# Mutating a minibinder against a Streblomastix strix SPRY domain

The target was a B30.2/SPRY domain-containing protein from Streblomastix strix, and the sequence used may be one domain of it: MNYSTIVPLTGSVDVNGDTYTKTARSRTTILIDPIIKSGIYKFEILQLVQIHGVGIADESTVYGRGEGPEDGEEKKIVYQWQTGPMSNVRGGWVTGNKSFDSCSRIAVEVNMDSKPRTVTFFYDDVEQPNYCINIPAAIRFWVYIYYETSSFRITKLQKLSKPTAKHGYNSCAWEYGQKWYQKQAY

The starting design was a 66-residue minibinder: RGSNAPFTPADREQAERLARRILDASDPGRWQAPVASDDDSRLARRFIREYPDRMFELGREQRAAR

A model of the two together, with the target as the first chain:
């Protein structure tokens, strides 16, 4: 598993191998290298103690001290809050994805080869109904943590030969860059 | 990372009690600190750092027991 992390300065995150633990309360968004421009990739973590969200950001996005995923200049992002809602750069959110219970396996799968490009969320290996299409052409994964003791372990950053996302009858596609309101859940 | 942690038996027992309290206090959407003191926070973080698989197992056990 080849990855590296960009942890914002100030040392509020303890890193031990693949395990990340927050050491003080502050908004902290950790980007995962490398940038993904093609292929199908699955990023997987174990949530050990409540995290706040997971997502993707375009290649130009950076995070500094004390920044949550939307803080500062408008960020080119798509993410799911640990409470369930999925959001993108234009604000608003959609509900229907399952909240992340403690000690759950959380995964984010991008398909950069499909038309349109997609990002899909998984909870304990179950594909979530809301996913985003027309995502930026070059992205990084990220994890957002806030509370002291909040922690996760990275278990996978894997290129896939085929998508595991099905996007079946019960899935709903949401277009990146549009303002999302809970208008249609199907 | 080995199963032979440097914890004393008493520290290990306290760390697991703290882990269970943290897991009980964790809910989607809550923004609370999960432990009450600096010493407790330090012990809990050490446990998570050294035994992440056991932390995950405790959480899964706790969910199954509900």
């Amino acid at each position: 598993m080849n990855y590296s992390t960009i942890v914002p300065l100030t040392g509020s995150v303890d890193v031990n191998g693949d395990t990340y633990t927050k050491t003080a309360r502050s908004r902290t968004t950790i980007l995962i290298d490398p940038i993904i421009k093609s292929g199908i990739y699955k990023f997987e973590i174990l949530q050990l103690v409540q995290i706040h969200g997971v997502g993707i950001a375009d290649e130009s996005t950076v995070y500094g001290r004390g920044e949550g995923p939307e803080d500062g200049e408008e960020k080119k992002i798509v993410y799911q809050w640990q409470t369930g809602p999925m959001s993108n750069v234009r604000g608003g959110w959609v509900t229907g994805n399952k909240s992340f219970d403690s000690c759950s396996r959380i995964a984010v799968e991008v398909n950069m080869d499909s038309k349109p490009r997609t990002v899909t969320f998984f909870y304990d290996d179950v594909e979530q109904p809301n996913y985003c299409i027309n995502i930026p052409a070059a992205i990084r994964f990220w994890v957002y943590i806030y509370y002291e003791t909040s922690s996760f372990r990275i278990t996978k950053l894997q290129k896939l030969s085929k998508p595991t996302a099905k996007h079946g009858y019960n899935s709903c596609a949401w277009e990146y860059g549009q303002k999302w309101y809970q208008k249609q859940a199907y | 990372r080995g199963s032979n942690a440097p914890f004393t038996p008493a520290d290990r027992e306290q760390a697991e009690r703290l882990a269970r309290r943290i897991l009980d206090a964790s809910d989607p959407g809550r923004w609370q600190a999960p432990v009450a003191s600096d010493d407790d926070s330090r012990l809990a973080r050490r446990f998570i750092r050294e035994y992440p698989d056991r932390m995950f197992e405790l959480g899964r056990e706790q969910r199954a027991a509900r």

All structures and effects on binding described here were computed with a model, and none was measured.

The binder met the target with three helices and a long loop. Ile22 of helix 1 lay against target Val49, while in the loop Pro28 touched target Thr83 and Ser99, and Trp31 rested on target Tyr147. Helix 2 made salt bridges from Arg45 and Arg49 to target Glu148 and Asp14. Helix 3 set Phe56 against target Leu46, Leu48, Cys103 and Ser104, with the binder's Asp53, Arg60 and Arg63 forming salt bridges nearby.

Variant 1. Arginine 45, in the binder's helix 2, was mutated to isoleucine. Besides pairing with target Glu148, the arginine had lain across target Thr21, Thr23 and Thr149. Predicted binding was greatly improved, and this became the running best. Ile45 touched target Thr21, Thr23 and Glu148, and binder Ser26 and Ile48 gained contacts. A compact, branched hydrocarbon probably suited the threonine methyl groups well enough to outweigh the lost salt bridge.

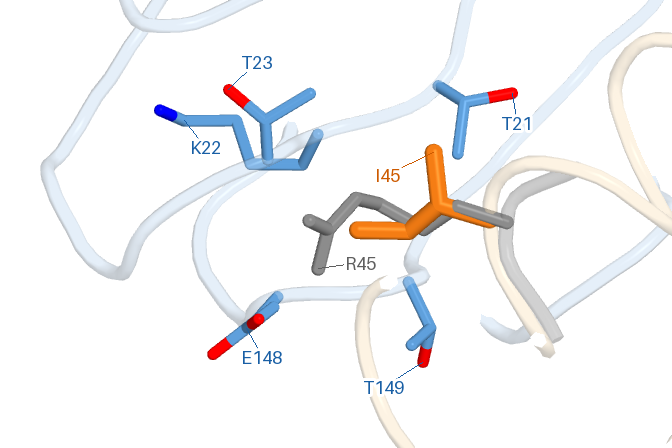
Arginine 45 (old side chain, gray) to isoleucine (new, orange), with target Thr21, Thr23, Glu148 and Thr149 in blue. In every panel, a dashed line is a polar contact in that particular model; the text follows the consensus of the predictions, so the two can differ.

Variant 2. Binder isoleucine 45, seated on target Thr21, Thr23 and Glu148, was mutated to tyrosine. The variant came out far behind in the prediction, so isoleucine stayed. The model could not place the binder reliably; the large aromatic ring may not have fitted this patch.

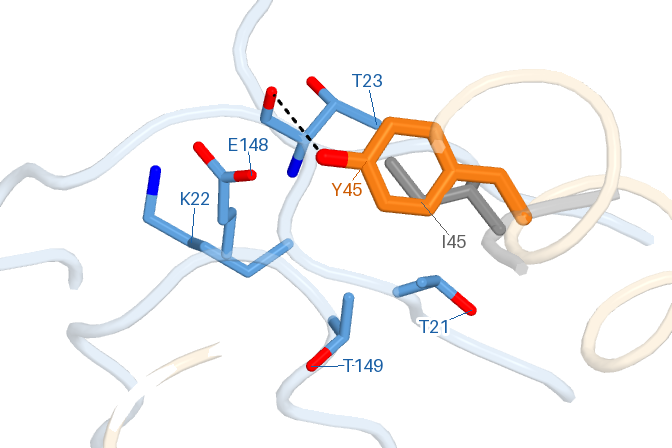
Isoleucine 45 to tyrosine, near target Thr21, Thr23 and Glu148.

Variant 3. Arginine 49 in helix 2 was mutated to aspartate. It had formed a salt bridge with target Asp14 and a backbone hydrogen bond with target Asn16. By the model, the variant was much less likely to bind, and it was dropped. No dependable pose emerged, but a carboxylate facing Asp14 would plausibly turn attraction into repulsion.

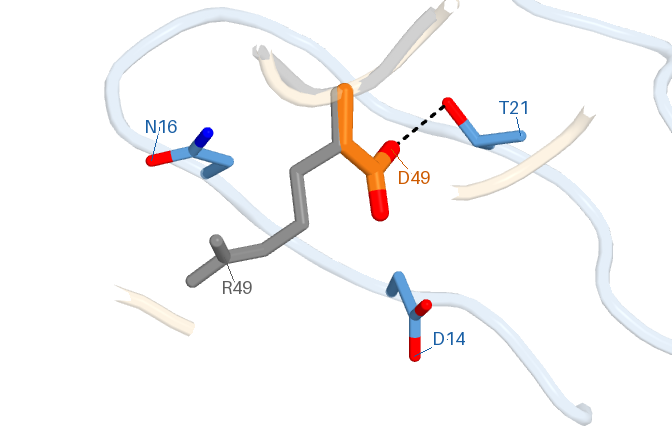
Arginine 49 to aspartate, with target Asp14, Asn16 and Thr21.

Variant 4. Serine 41 in helix 2, hydrogen-bonded to target Glu148, was mutated to lysine. The modelled interaction got stronger, and the mutation joined the running best. Lys41 lay along Glu148 and formed a salt bridge, probably giving that acid back the positive partner it had lost with binder Arg45.

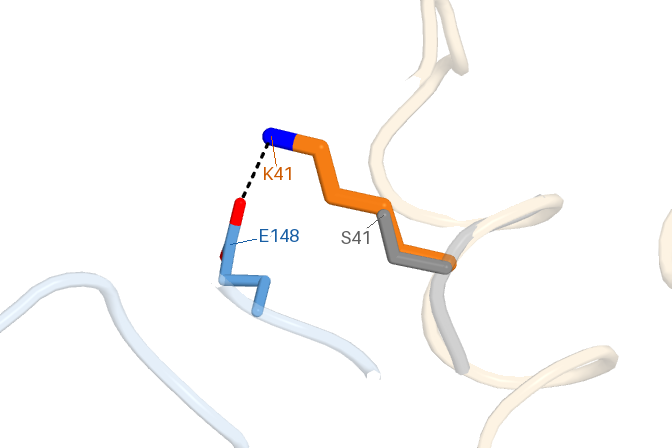
Serine 41 to lysine, beside target Glu148.

Variant 5. Glycine 59 in helix 3, which only grazed target Cys103, was mutated to alanine. Predicted binding was sharply reduced, and glycine was kept. Ala59 pressed on Cys103, while binder Ser26 and Trp31 lost their packing with target Gln50, and binder Phe56 left target Ser104. Even a methyl group seemed enough to wedge this close approach apart.

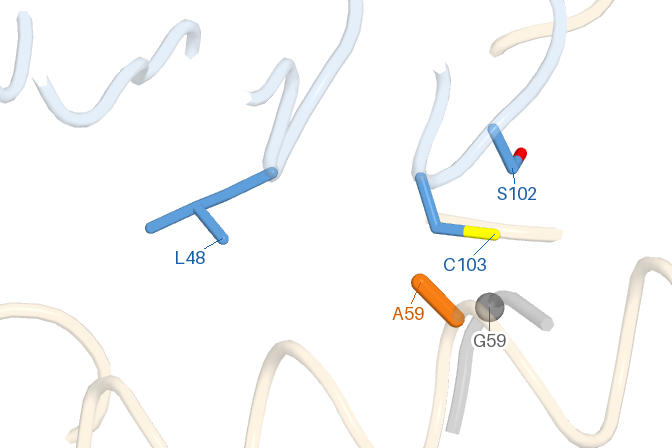
Glycine 59 to alanine, with target Leu48, Ser102 and Cys103.

Variant 6. Four binder mutations came together: leucine 23 to tyrosine, proline 28 to isoleucine, tryptophan 31 to phenylalanine and isoleucine 45 to threonine. Leu23, in helix 1, had brushed target Leu48, Ser102 and Cys103. The proline had touched target Ser99, the tryptophan target Gln50 and Tyr147, and the isoleucine target Thr21 and Thr23. The set was expected to reduce affinity and was not kept. Tyr23 hydrogen-bonded to the target's Leu48 backbone and Phe31 found new neighbors, but Ile28 had no stable contact and Thr45 lost target Thr23. The losses may have outweighed the gains, though no single mutation could be blamed.

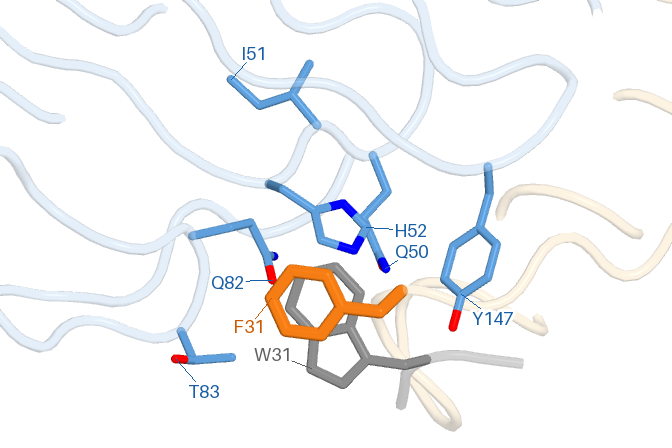
Tryptophan 31 to phenylalanine, among target Gln50, His52, Gln82, Thr83 and Tyr147.

Variant 7. Glutamine 32, a binder loop residue with no lasting target contact, was mutated to tyrosine. Predicted binding was essentially unchanged, and the running best stood. The new ring leaned on target Tyr147, a contact that apparently added little.

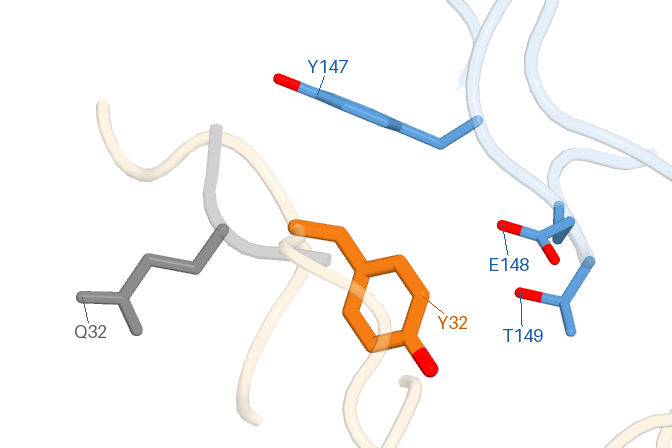
Glutamine 32 to tyrosine, with target Tyr147, Glu148 and Thr149.

Variant 8. Arginine 63 in helix 3 was mutated to lysine. On the target, it had touched Asp101, paired with Asp124 and hydrogen-bonded to Tyr123 and the Cys103 backbone. The variant came out about level in the prediction, so arginine remained. Lys63 paired with target Asp101 and bonded to the backbone of target Ser102 and Cys103, suggesting that either positive side chain could serve this acidic site.

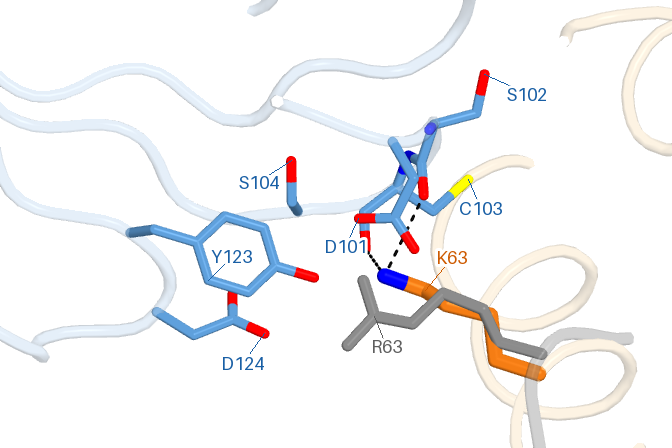
Arginine 63 to lysine, with target Asp101, Cys103, Tyr123 and Asp124.

Variant 9. The binder's mutations were alanine 19 to isoleucine and arginine 20 to serine in helix 1, phenylalanine 47 to leucine in helix 2, and arginine 60 to leucine in helix 3. Only Arg60 had steadily engaged the target, at Cys103 and Asp124. The combination was expected to enhance affinity, and all four entered the running best. Ile19 reached target Leu48 and Leu60 settled on target Leu46 and Ser104, while Ser20 and Leu47 made no lasting contact. The binder's loop added packing with target Trp81 and Tyr147, although its Ile22 and Ser26 lost contacts. Covering the target's two leucines with hydrocarbon was a plausible cause, but no mutation was tested alone.

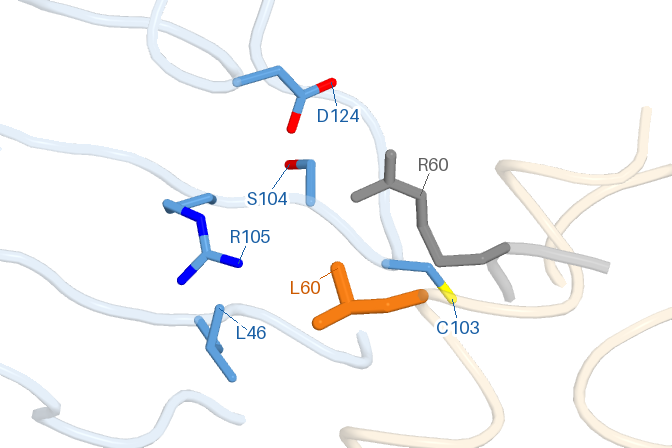
Arginine 60 to leucine, with target Leu46, Cys103, Ser104 and Asp124.

Variant 10. Binder glycine 59, now just skimming target Leu48 and Cys103, was mutated to alanine in the new background. The modelled interaction got weaker, and glycine stayed. Ala59 again met Cys103, and binder Arg63 picked up target Ser104. The penalty was smaller than in variant 5, but both results pointed to too little room for a side chain.

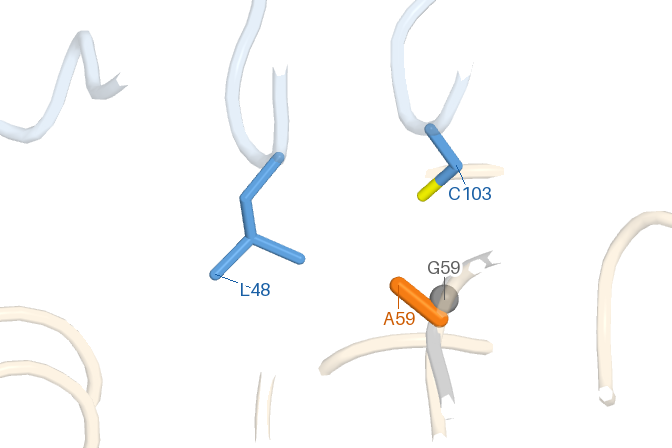
Glycine 59 to alanine, beside target Leu48 and Cys103.

Variant 11. Glutamate 50 in helix 2, which had no regular partner on the target, was mutated to arginine. By the model, the variant was about as likely to bind, and it was not adopted. Arg50 found no partner either, which probably explained why reversing the charge mattered little, although binder Pro52 and Arg63 gained contacts.

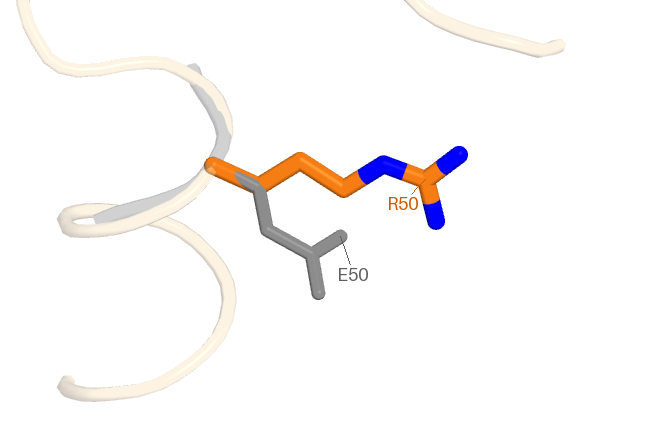
Glutamate 50 to arginine, with no target residue near enough to draw.

Variant 12. The binder's loop took proline 28 to asparagine, arginine 30 to serine and alanine 33 to valine, and helix 3 took phenylalanine 56 to histidine. The proline had touched target Ser99 and Asp101, the arginine had grazed target Gln82 and Thr83, and the alanine had met target Tyr147. Phe56 had nestled among target strand residues including Leu46, Leu48 and Phe152. Predicted binding was greatly reduced, and the set was discarded. No trustworthy pose was found. A polar histidine in that largely hydrophobic seat was a reasonable suspect, but the loop mutations could also have contributed.

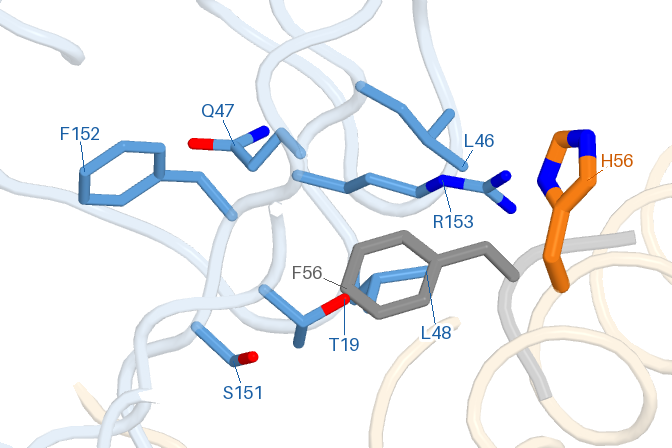
Phenylalanine 56 to histidine, with target Thr19, Leu46, Leu48, Phe152 and Arg153.

Variant 13. The binder carried valine 35 to isoleucine, arginine 49 to serine, phenylalanine 56 to histidine and arginine 63 to glutamine. Val35, in the loop, had rested on target Val49 and Thr149, and Arg49 by now only brushed target Asp14 and Asn16. Phe56 had covered the target's leucines, and Arg63 had paired with target Asp124. The variant came out far behind in the prediction and was set aside. Its placement was too uncertain to read contacts from. Sharing His56 with variant 12 added suspicion without isolating that mutation.

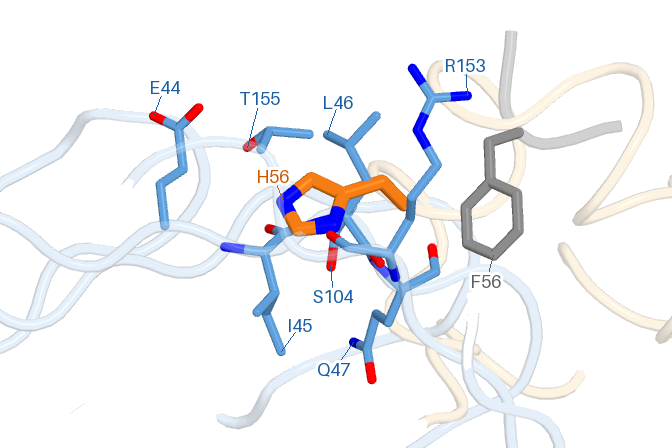
Phenylalanine 56 to histidine, with the variant laid onto the earlier pose near target Leu46, Gln47, Ser104 and Arg153.

Variant 14. Proline 34 in the binder's loop, lying against target Val49 and Tyr147, was mutated to glutamate. The modelled interaction got much weaker, and proline was retained. Glu34 made no persistent contact and the pose shifted: binder Trp31 lost target His52 and Trp81, while binder Gln32 moved onto target Tyr147. Proline had probably supplied both a nonpolar surface and the stiffness that positioned the loop.

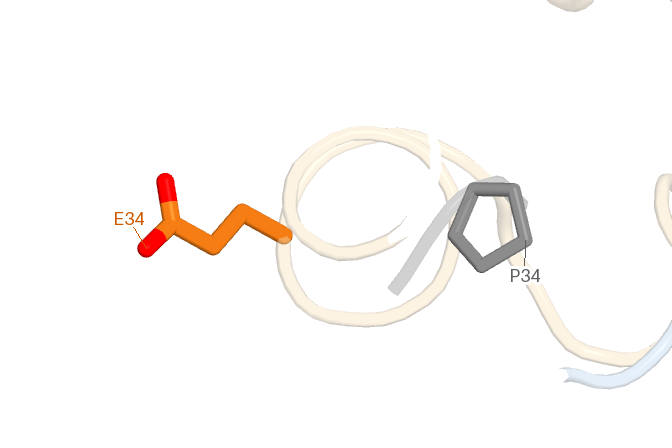
Proline 34 to glutamate, with the old binder laid onto the new pose and no target residue near enough to draw.

Variant 15. Binder arginine 63, bonded to target Tyr123, Asp124 and the Cys103 backbone, was mutated to glutamine on its own. This was expected to reduce affinity, so arginine was kept. Gln63 touched Cys103 and hydrogen-bonded to the target's Ser102 backbone, but made no salt bridge. Since lysine had been tolerated, the missing positive charge was the likely cost.

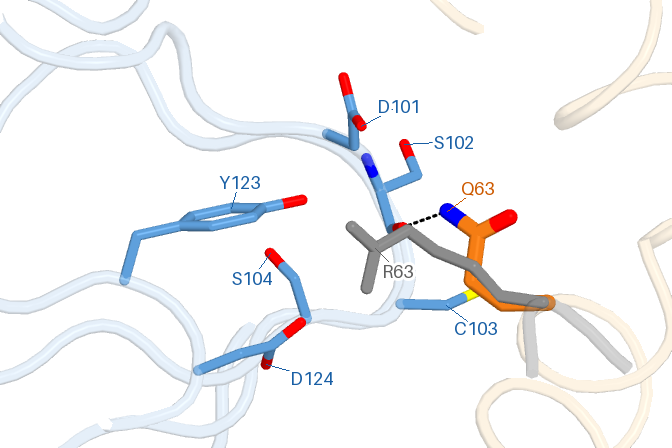
Arginine 63 to glutamine, with target Asp101, Ser102, Cys103, Tyr123 and Asp124.

Variant 16. Helix 2 took lysine 41 to isoleucine, isoleucine 45 to proline and arginine 49 to phenylalanine, and helix 3 took arginine 63 to histidine. Lys41 and Arg63 had paired with target Glu148 and Asp124, Ile45 had sat on target Thr23, Glu148 and Thr149, and Arg49 had skimmed target Asp14 and Asn16. By the model, the variant was far less likely to bind, and the running best stood. No reliable pose resulted. Removing two salt-bridging residues and putting proline inside a helix could each have hurt.

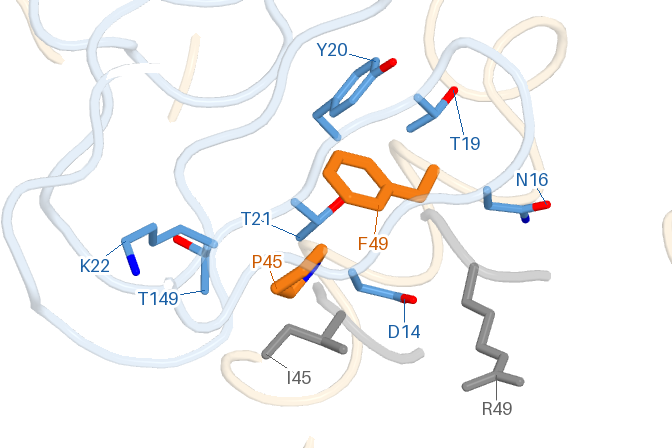
Arginine 49 to phenylalanine and isoleucine 45 to proline, with the variant laid onto the earlier pose near target Asp14, Asn16, Thr21 and Thr149.

The best design overall was variant 9: RGSNAPFTPADREQAERLISRILDASDPGRWQAPVASDDDKRLAIRLIREYPDRMFELGLEQRAAR

It differed from the start by Ile19, Ser20, Lys41, Ile45, Leu47 and Leu60. It came out far ahead of the starting design in the prediction, with a confidently modelled interface.

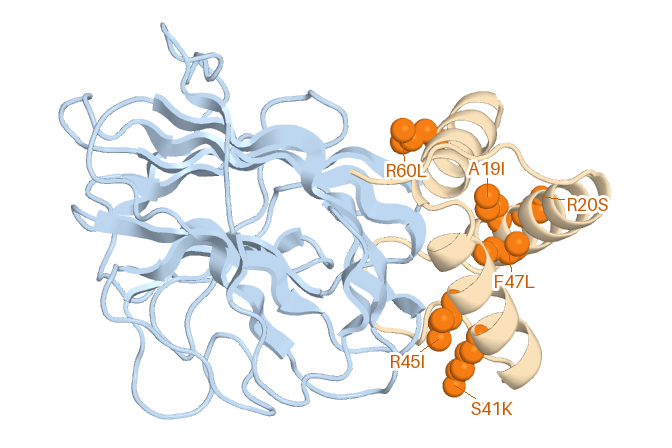
The whole final complex, with the target pale blue, the binder pale orange and side chains that differ from the start as orange spheres.

For this target, the predictions favored hydrophobic cover over its Leu46 and Leu48, supplied by binder Phe56 with Ile19, Ile48, Met55 and Leu60. They also favored a compact, branched nonpolar residue at binder position 45, against the target's threonines. Positive side chains were preferred at binder position 41, facing target Glu148, and at 63, facing target Asp101 and Asp124, where arginine and lysine did about equally well. In the binder's loop, the favored arrangement held Pro34 on target Val49 and Tyr147, and Trp31 against target His52 and Trp81.

The predictions argued against even a methyl group at binder position 59, a bulky ring at 45, an acid at 34 or 49, and loss of the charge at 63. Histidine at 56 and proline at 45 also looked risky, though they were seen only alongside other mutations. The mutations tried at binder positions 32 and 50 added contacts without improving predicted binding.